The target is the acyl-coenzyme A thioesterase THEM4 from Desulfatibacillum: MEETQRIPLPNLEGYNCFACGSANPIGLHMHFFLEGDKVVSDLVLDQNLAGWENLVHGGIISTLMDEIVGWTVITLKRKFFVTRSLNIRYLRPIPVGSKVRVQGKFRSESENGRATIDALLLGPDGRKSATGKAEVAFLSEKRIKEIPQSHQKDMNWLFEQLEIAFNKSALSE

The starting nanobody, numbered sequentially like the target: DVQLQESGGGLVQAGGSLRLSCAASGSTSSFPRAGWWRQAPGKEREFVARILLGPDTALADSVKGRFTISIDSAENTLALQMNRLKPEDTAVYYCFAYSNRNYWGQGTQVTVSS

Backbone model:
């Protein structure tokens, strides 16, 4: 077994985000790692996330895709952004109780301040259950000043924590 | 499978400039994070500069405005341009890259005389 050193990414502790917030009692509580050139999150999708029958709701799959896109951008670009589009193909149903992996990969940035992110959801058998393609746009300084101050502080703090985590990982051995 | 080789170190007078280069062999993949660290005698290895895949650069406060990190796409090498060097910059400079694990070069000595 080849050793892969993955880098744990920090969380915003005490936050109520449905996807990654530690304080949301009905949230997904996603945790993220950089693994090679992909940002990944592994989790179990329990029965409270059901849609039809014993299958995970498509909206939950969309939430996983949206969240991994955002974490991919903040991890590898360290800029404020908005998601302009997210296109998802649902390929295989996911039974409740499944352990899944969602992963994001930074593909490219255009001259007009946009970037493309690929997302992939792997089901319990390791096969593709959904794919996603997102376009994000980076915010100008003027637009950043227009978002709530608390959000600006949280994101800048997260950028700093990412730097600390990466430096710590570089020195581990 | 990946080896990093630094070049460009040497002796320079204070106020001078040096350009370090780092070449990777054994891989054609991009690196999500690459950068430079340095270690002076009797001190711990400290961060100098890094570049991310997206790209995004950051430098340590002690070198901001004097050092620049870049990728030379023609040579596929990581570069550190060091200007207005000070005796305090004297150290062994190590190239660093992450892909699925950490890779370090062997280091190149930079000595800045007063």
């Amino acid at each position: 077994m080849e050793e892969t050193q993955r880098i744990p990414l920090p969380n915003l502790e005490g936050y109520n985000c449905f996807a990654c917030g530690s304080a949301n009692p009905i949230g997904l509580h996603m945790h993220f790692f950089l693994e090679g050139d992909k940002v990944v999150s592994d989790l179990v999708l329990d029965q409270n996330l059901a849609g039809w029958e014993n299958l995970v709701h498509g909206g939950i799959i969309s939430t996983l895709m949206d969240e991994i896109v955002g974490w991919t951008v903040i991890t590898l670009k360290r800029k404020f952004f908005v998601t302009r589009s997210l296109n998802i193909r649902y390929l295989r149903p996911i039974p409740v109780g499944s352990k899944v992996r969602v992963q994001g990969k930074f593909r490219s940035e255009s001259e007009n301040g946009r970037a493309t992110i690929d997302a992939l959801l792997l089901g319990p058998d390791g096969r593709k259950s959904a794919t996603g393609k997102a376009e994000v746009a980076f915010l100008s300084e003027k637009r950043i000043k227009e978002i709530p101050q608390s959000h600006q502080k949280d994101m800048n703090w997260l950028f700093e924590q990412l730097e600390i985590a990466f430096n710590k990982s570089a020195l581990s051995e | 499978d990946v080896q990093l080789q630094e070049s460009g170190g040497g002796l320079v007078q204070a106020g001078g400039s040096l350009r370090l280069s780092c070449a990777a062999s054994g891989s054609t993949s991009s690196f999500p994070r690459a950068g430079w660290w340095r270690q002076a005698p009797g001190k711990e290895r400290e961060f100098v500069a890094r570049i991310l895949l997206g790209p995004d650069t950051a430098l340590a406060d002690s070198v901001k405005g004097r050092f620049t990190i870049s990728i030379d796409s023609a040579e596929n090498t990581l570069a550190l341009q060091m200007n207005r060097l000070k005796p305090e910059d004297t150290a062994v400079y190590y190239c660093f890259a992450y892909s699925n694990r950490n890779y370090w070069g062997q280091g190149t000595q930079v000595t800045v005389s007063s």

All structures and binding effects here are predicted from computer models, not measured.

## Threonine at 32

P32, in the nanobody's CDR1, rests against the target's D37. Is P32T a predicted improvement over the starting design?

Yes, and it becomes the reference, the design later mutants build on. Threonine lies against the target's L34 and hydrogen-bonds to the G36 backbone, which may seat the loop better.

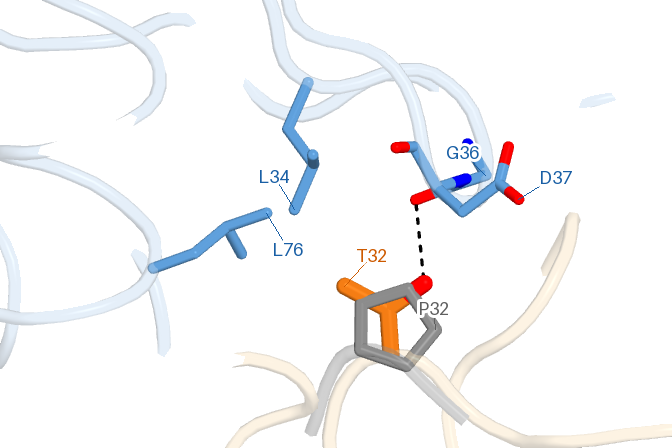
P32T near target L34, G36 and D37, with the old side chain gray, the new one orange and the target blue. These views use one predicted model apiece and draw its polar contacts as dashes; only those that persist from model to model count as bonds in the text.

## CDR1 and CDR3 together

The nanobody's T32 meets target L34 and G36, while S99 in CDR3 bonds backbone to backbone with G36. Would you keep T32V+S99K or drop it?

Keep it: predicted binding improves, making this the new reference. V32 leans on target D37, and K99 only grazes G36 and D37. Lysine may complement the acidic D37, but no salt bridge appears, and neither mutation can be credited alone.

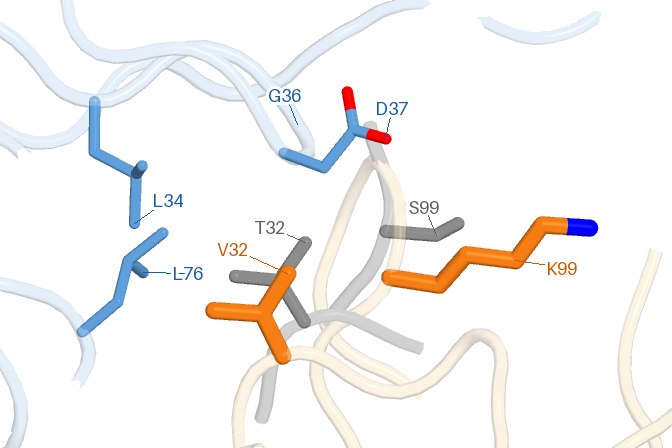
T32V+S99K beside target L34, G36 and D37.

## Positions 53 and 98

L53 in CDR2 brushes target L76, K77 and F106. Y98 in CDR3 nestles against target I7, L34 and G36 and hydrogen-bonds to the Q5 and G36 backbones. Which is predicted to bind more tightly, L53E+Y98F or the reference?

The reference, by far. The mutant finds no reliable binding position. Losing the tyrosine hydroxyl is a plausible cause, though the added charge could also contribute.

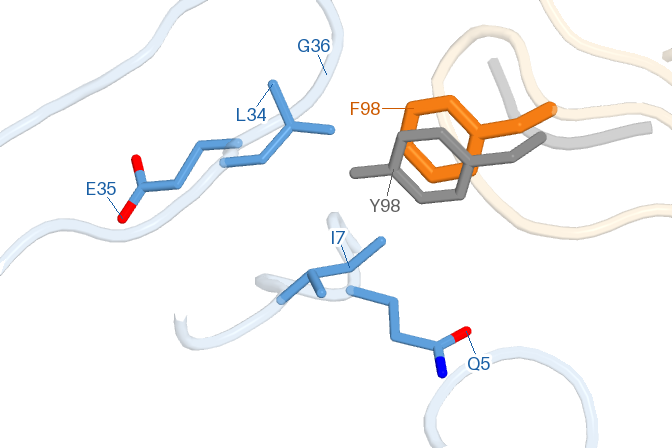
Y98F, overlaid on the reference pose, among target Q5, I7, L34 and G36.

## Asparagine at 56

D56 in CDR2 sits at the edge of target K77 and R78. Is predicted binding lower or higher after D56N?

Essentially the same, so the reference stands. Asparagine hydrogen-bonds to the K77 backbone, perhaps offsetting a weak attraction lost with the charge.

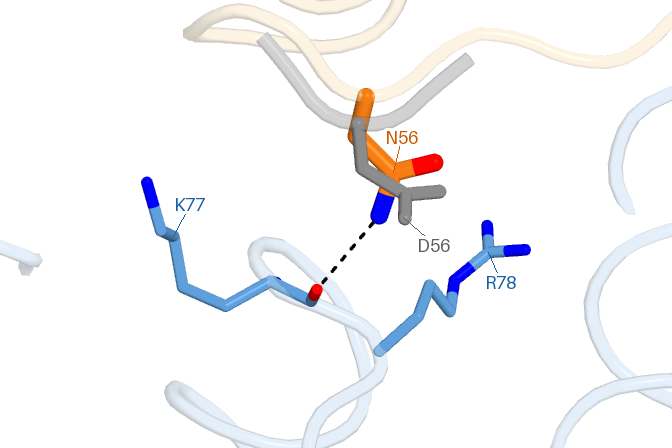
D56N beside target K77 and R78.

## Positions 32 and 52

The nanobody's V32 touches target D37, and L52 in CDR2 lies against target R78. Would V32M+L52E tighten or loosen the modelled grip?

Loosen it, greatly. M32 reaches target L76, and E52 forms a salt bridge with R78 but also approaches the target's acidic E163. The nanobody's Y98 loses its bond to Q5. Charge repulsion or methionine's bulk could be responsible.

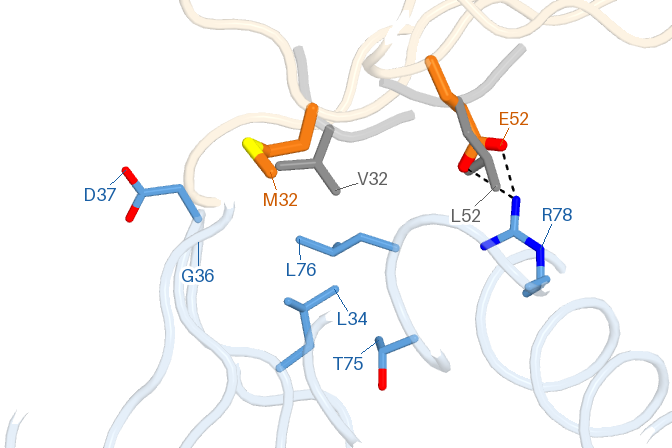
V32M+L52E near target D37, L76 and R78.

## Valine at 98

The nanobody's Y98 combines ring contacts around target I7 and L34 with hydrogen bonds to the target backbone. Good or bad for predicted binding: Y98V?

Very bad, and no convincing complex emerges. Valine is probably too short to fill the space, and its side chain cannot hydrogen-bond.

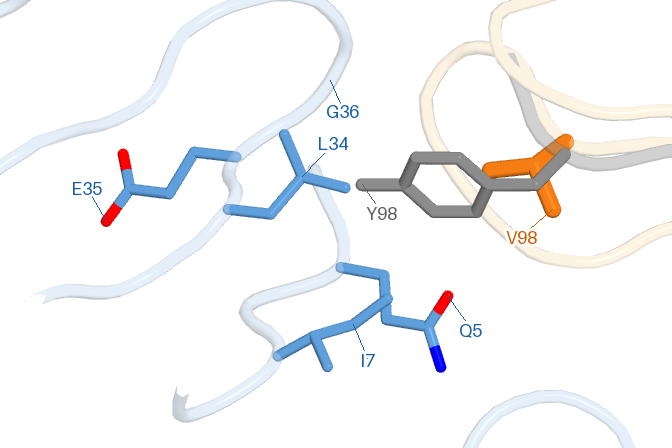
Y98V among target Q5, I7, L34 and G36.

## Glutamine at 53

The nanobody's L53 only skims target L76, K77 and F106. Is L53Q a predicted improvement over the reference?

No, it's on par, and the reference stays. The backbone of Q53 hydrogen-bonds to K77, while the nanobody's Y103 loses a bond to target E2. Position 53 seems peripheral enough to accept a neutral polar residue.

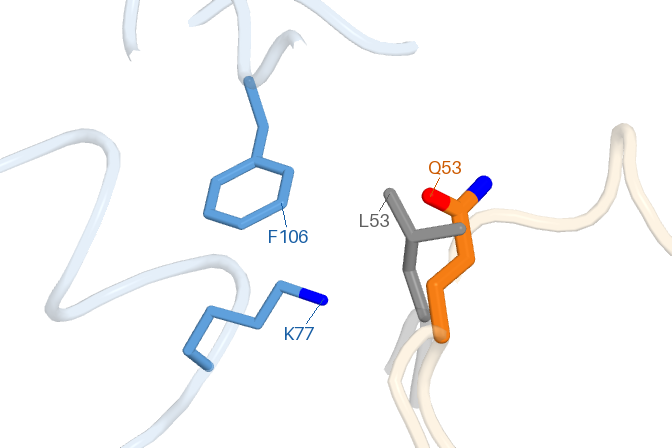
L53Q near target K77 and F106.

## Serine at 102

N102 in CDR3 hydrogen-bonds to target Q5 and to the backbone of S169, in a helix. Would you keep N102S or drop it?

Drop it; predicted binding suffers. Serine holds Q5 but loses S169, and the bond from the nanobody's Y103 to E2 disappears too. Asparagine's longer amide is probably needed to span the gap.

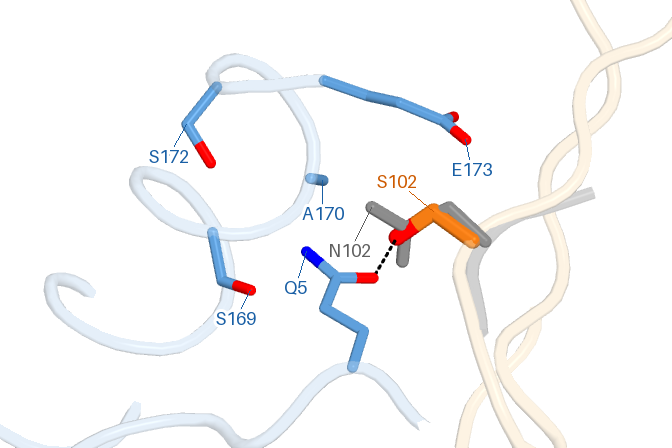
N102S near target Q5, S169 and A170.

## Phenylalanine at 98

The nanobody's Y98 bonds to the backbones of target Q5 and G36, and Y98F alone removes just its hydroxyl. Which is predicted to bind more tightly, mutant or reference?

The reference, by a wide margin. The ring still meets I7 and L34, but the hydrogen bonds vanish, suggesting that the hydroxyl anchors this loop. This mutation could account for the earlier L53E+Y98F result by itself.

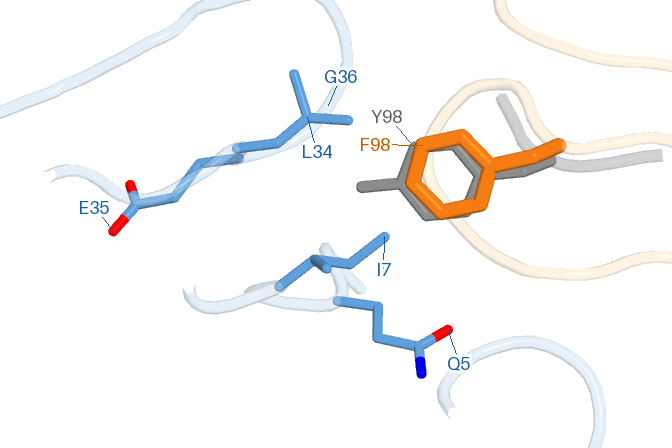
Y98F among target Q5, I7, L34 and G36.

## Lysine at 98

The ring of the nanobody's Y98 lies against the target's hydrophobic I7 and L34. Is predicted binding lower or higher after Y98K?

Much lower, with no dependable docking arrangement. Lysine can donate hydrogen bonds, but a flexible, charged chain probably suits this greasy spot poorly.

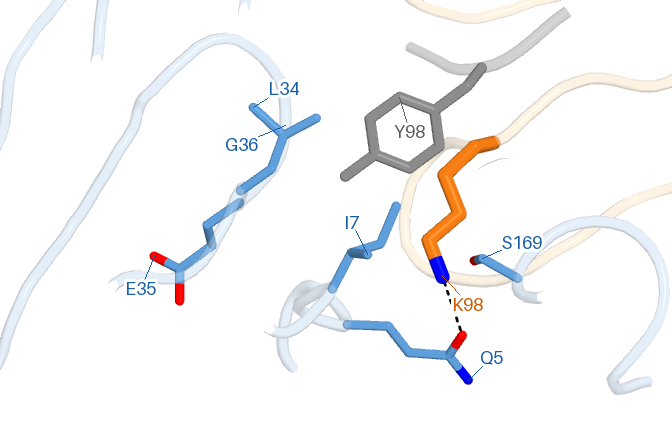
Y98K near target Q5, I7, L34 and G36.

## Isoleucine at 33

R33 in CDR1 forms a salt bridge with target E163, leans on F166 and hydrogen-bonds to N167. Would R33I tighten or loosen the modelled grip?

Tighten it, and this mutant becomes the reference. Isoleucine keeps only the F166 contact, but the nanobody's L52 now meets L76 and F166, and its W37 hydrogen-bonds to N167. A compact hydrophobic residue may let these neighbours settle closer, outweighing the lost salt bridge.

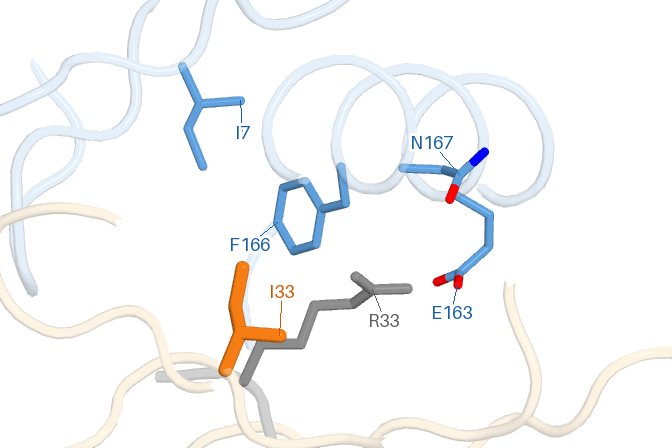
R33I beside target E163, F166 and N167.

## Position 56 revisited

In the new reference, the nanobody's D56 rests on target R78. Good or bad for predicted binding: D56N?

Neither, so aspartate stays. Asparagine lies against K77 and R78 and again bonds to the K77 backbone. A negative charge appears optional here.

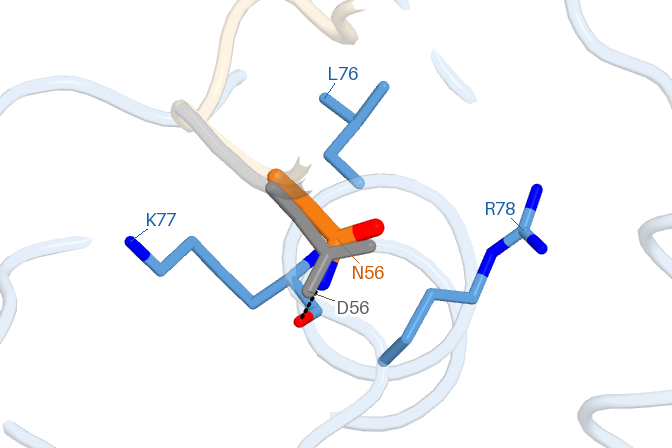
D56N near target L76, K77 and R78.

## Glycine at 103

Y103 in CDR3 now makes no consistent contact with the target. Is Y103G a predicted improvement over the reference?

No, it's level, and is not carried forward. Glycine makes no steady contact either, though its neighbours pick up contacts with target E3, T4 and A170. The ring seems to contribute little.

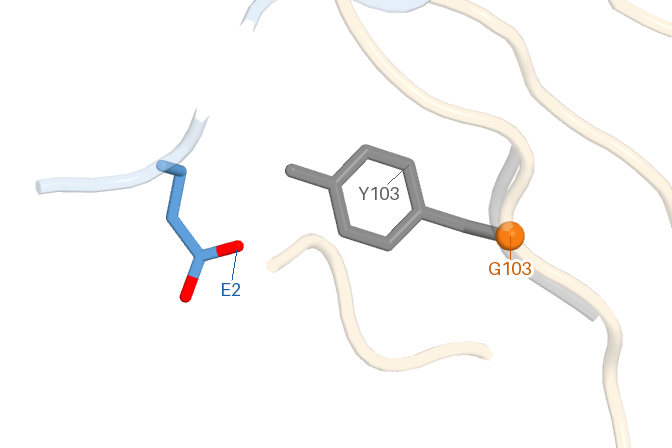
Y103G near target E2.

## Histidine at 101

R101 in CDR3 lightly touches target E3 and Q5. Would you keep R101H or drop it?

Either way; predicted binding doesn't shift, so arginine stays. Histidine rests on target E2 and bonds to the E3 backbone. Contacts with this possibly mobile end of the chain may be worth little.

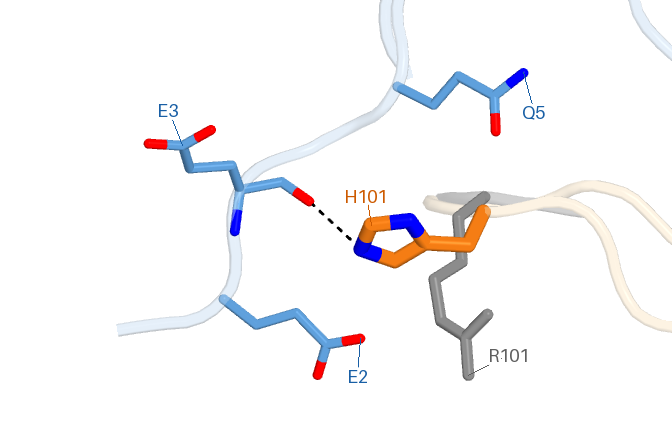
R101H beside target E2, E3 and Q5.

## Positions 52 and 98

The nanobody's L52 fits against target L76, R78 and F166, while its Y98 engages Q5, I7, L34 and G36. Which is predicted to bind more tightly, L52V+Y98N or the reference?

The reference, by a long way. V52 retains only L76, and N98 hardly reaches Q5 and I7. Earlier single mutants make the missing tyrosine the likely cause, leaving valine's share unknown.

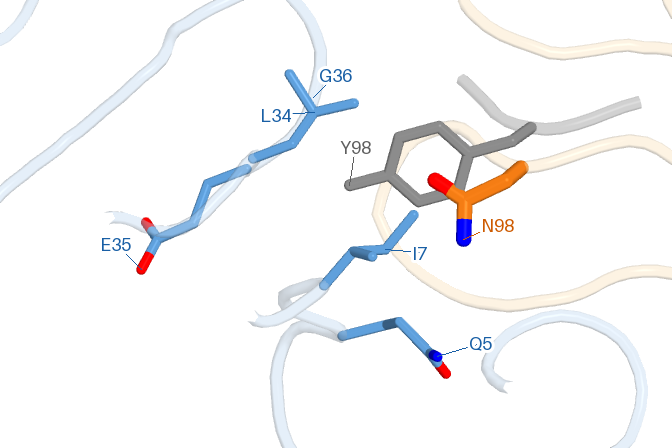
Y98N among target Q5, I7, L34 and G36.

## Positions 55 and 100

P55 in CDR2 grazes target K77, and N100 in CDR3 bonds backbone to backbone with target Q5. Is predicted binding lower or higher after P55E+N100H?

Essentially unchanged, so the reference stands. E55 forms a salt bridge with K77 but nears the target's acidic E109, effects that may cancel. H100 keeps the Q5 bond, which needs no particular side chain.

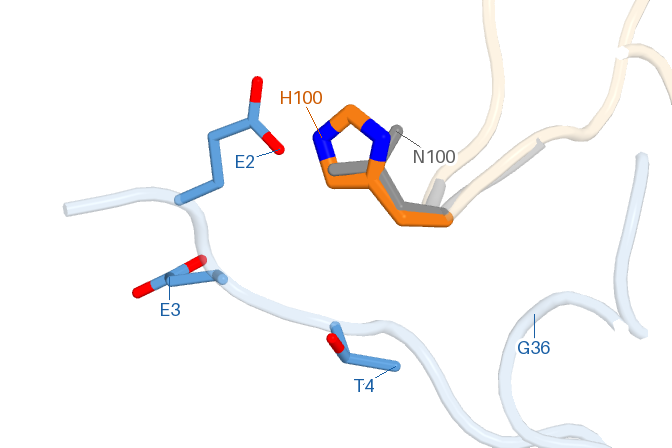
N100H near target E2, E3, T4 and G36.

## Tyrosine at 96

F96, at the base of CDR3, sits against target A170. Would F96Y tighten or loosen the modelled grip?

Neither, likely, so phenylalanine stays. Tyrosine makes the same contact, and its hydroxyl finds no target partner, suggesting that the ring does the work.

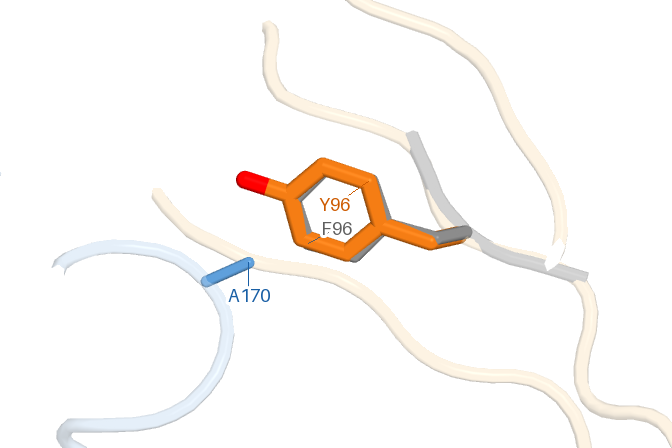
F96Y against target A170.

## What the predictions favor

The best design carries P32V+R33I+S99K and is predicted to bind far better than the start: DVQLQESGGGLVQAGGSLRLSCAASGSTSSFVIAGWWRQAPGKEREFVARILLGPDTALADSVKGRFTISIDSAENTLALQMNRLKPEDTAVYYCFAYKNRNYWGQGTQVTVSS

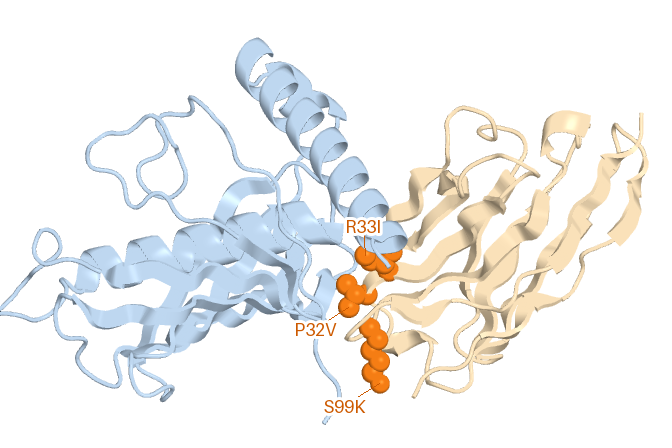
The final complex, with the target pale blue, the nanobody pale orange and the changed side chains as orange spheres.

Above all, the predictions favor tyrosine at nanobody position 98, with its ring against target I7 and L34 and hydrogen bonds to the Q5 and G36 backbones. They also favor asparagine at 102, linking target Q5 to the helix at S169.

Along that helix, hydrophobic contact appears valuable. The nanobody's I33 and L52 meet F166, while its W37, F96 and W104 cover the patch at A170 and L171. Isoleucine is preferred to arginine at 33, with the nanobody's R50 still supplying a salt bridge to E163. Valine at 32 and lysine at 99 are supported as a pair.

Nanobody positions 53, 55, 56, 100, 101 and 103 tolerate some change, without predicted gain. The models argue against replacing Y98, shortening N102 to serine, or combining methionine at 32 with glutamate at 52.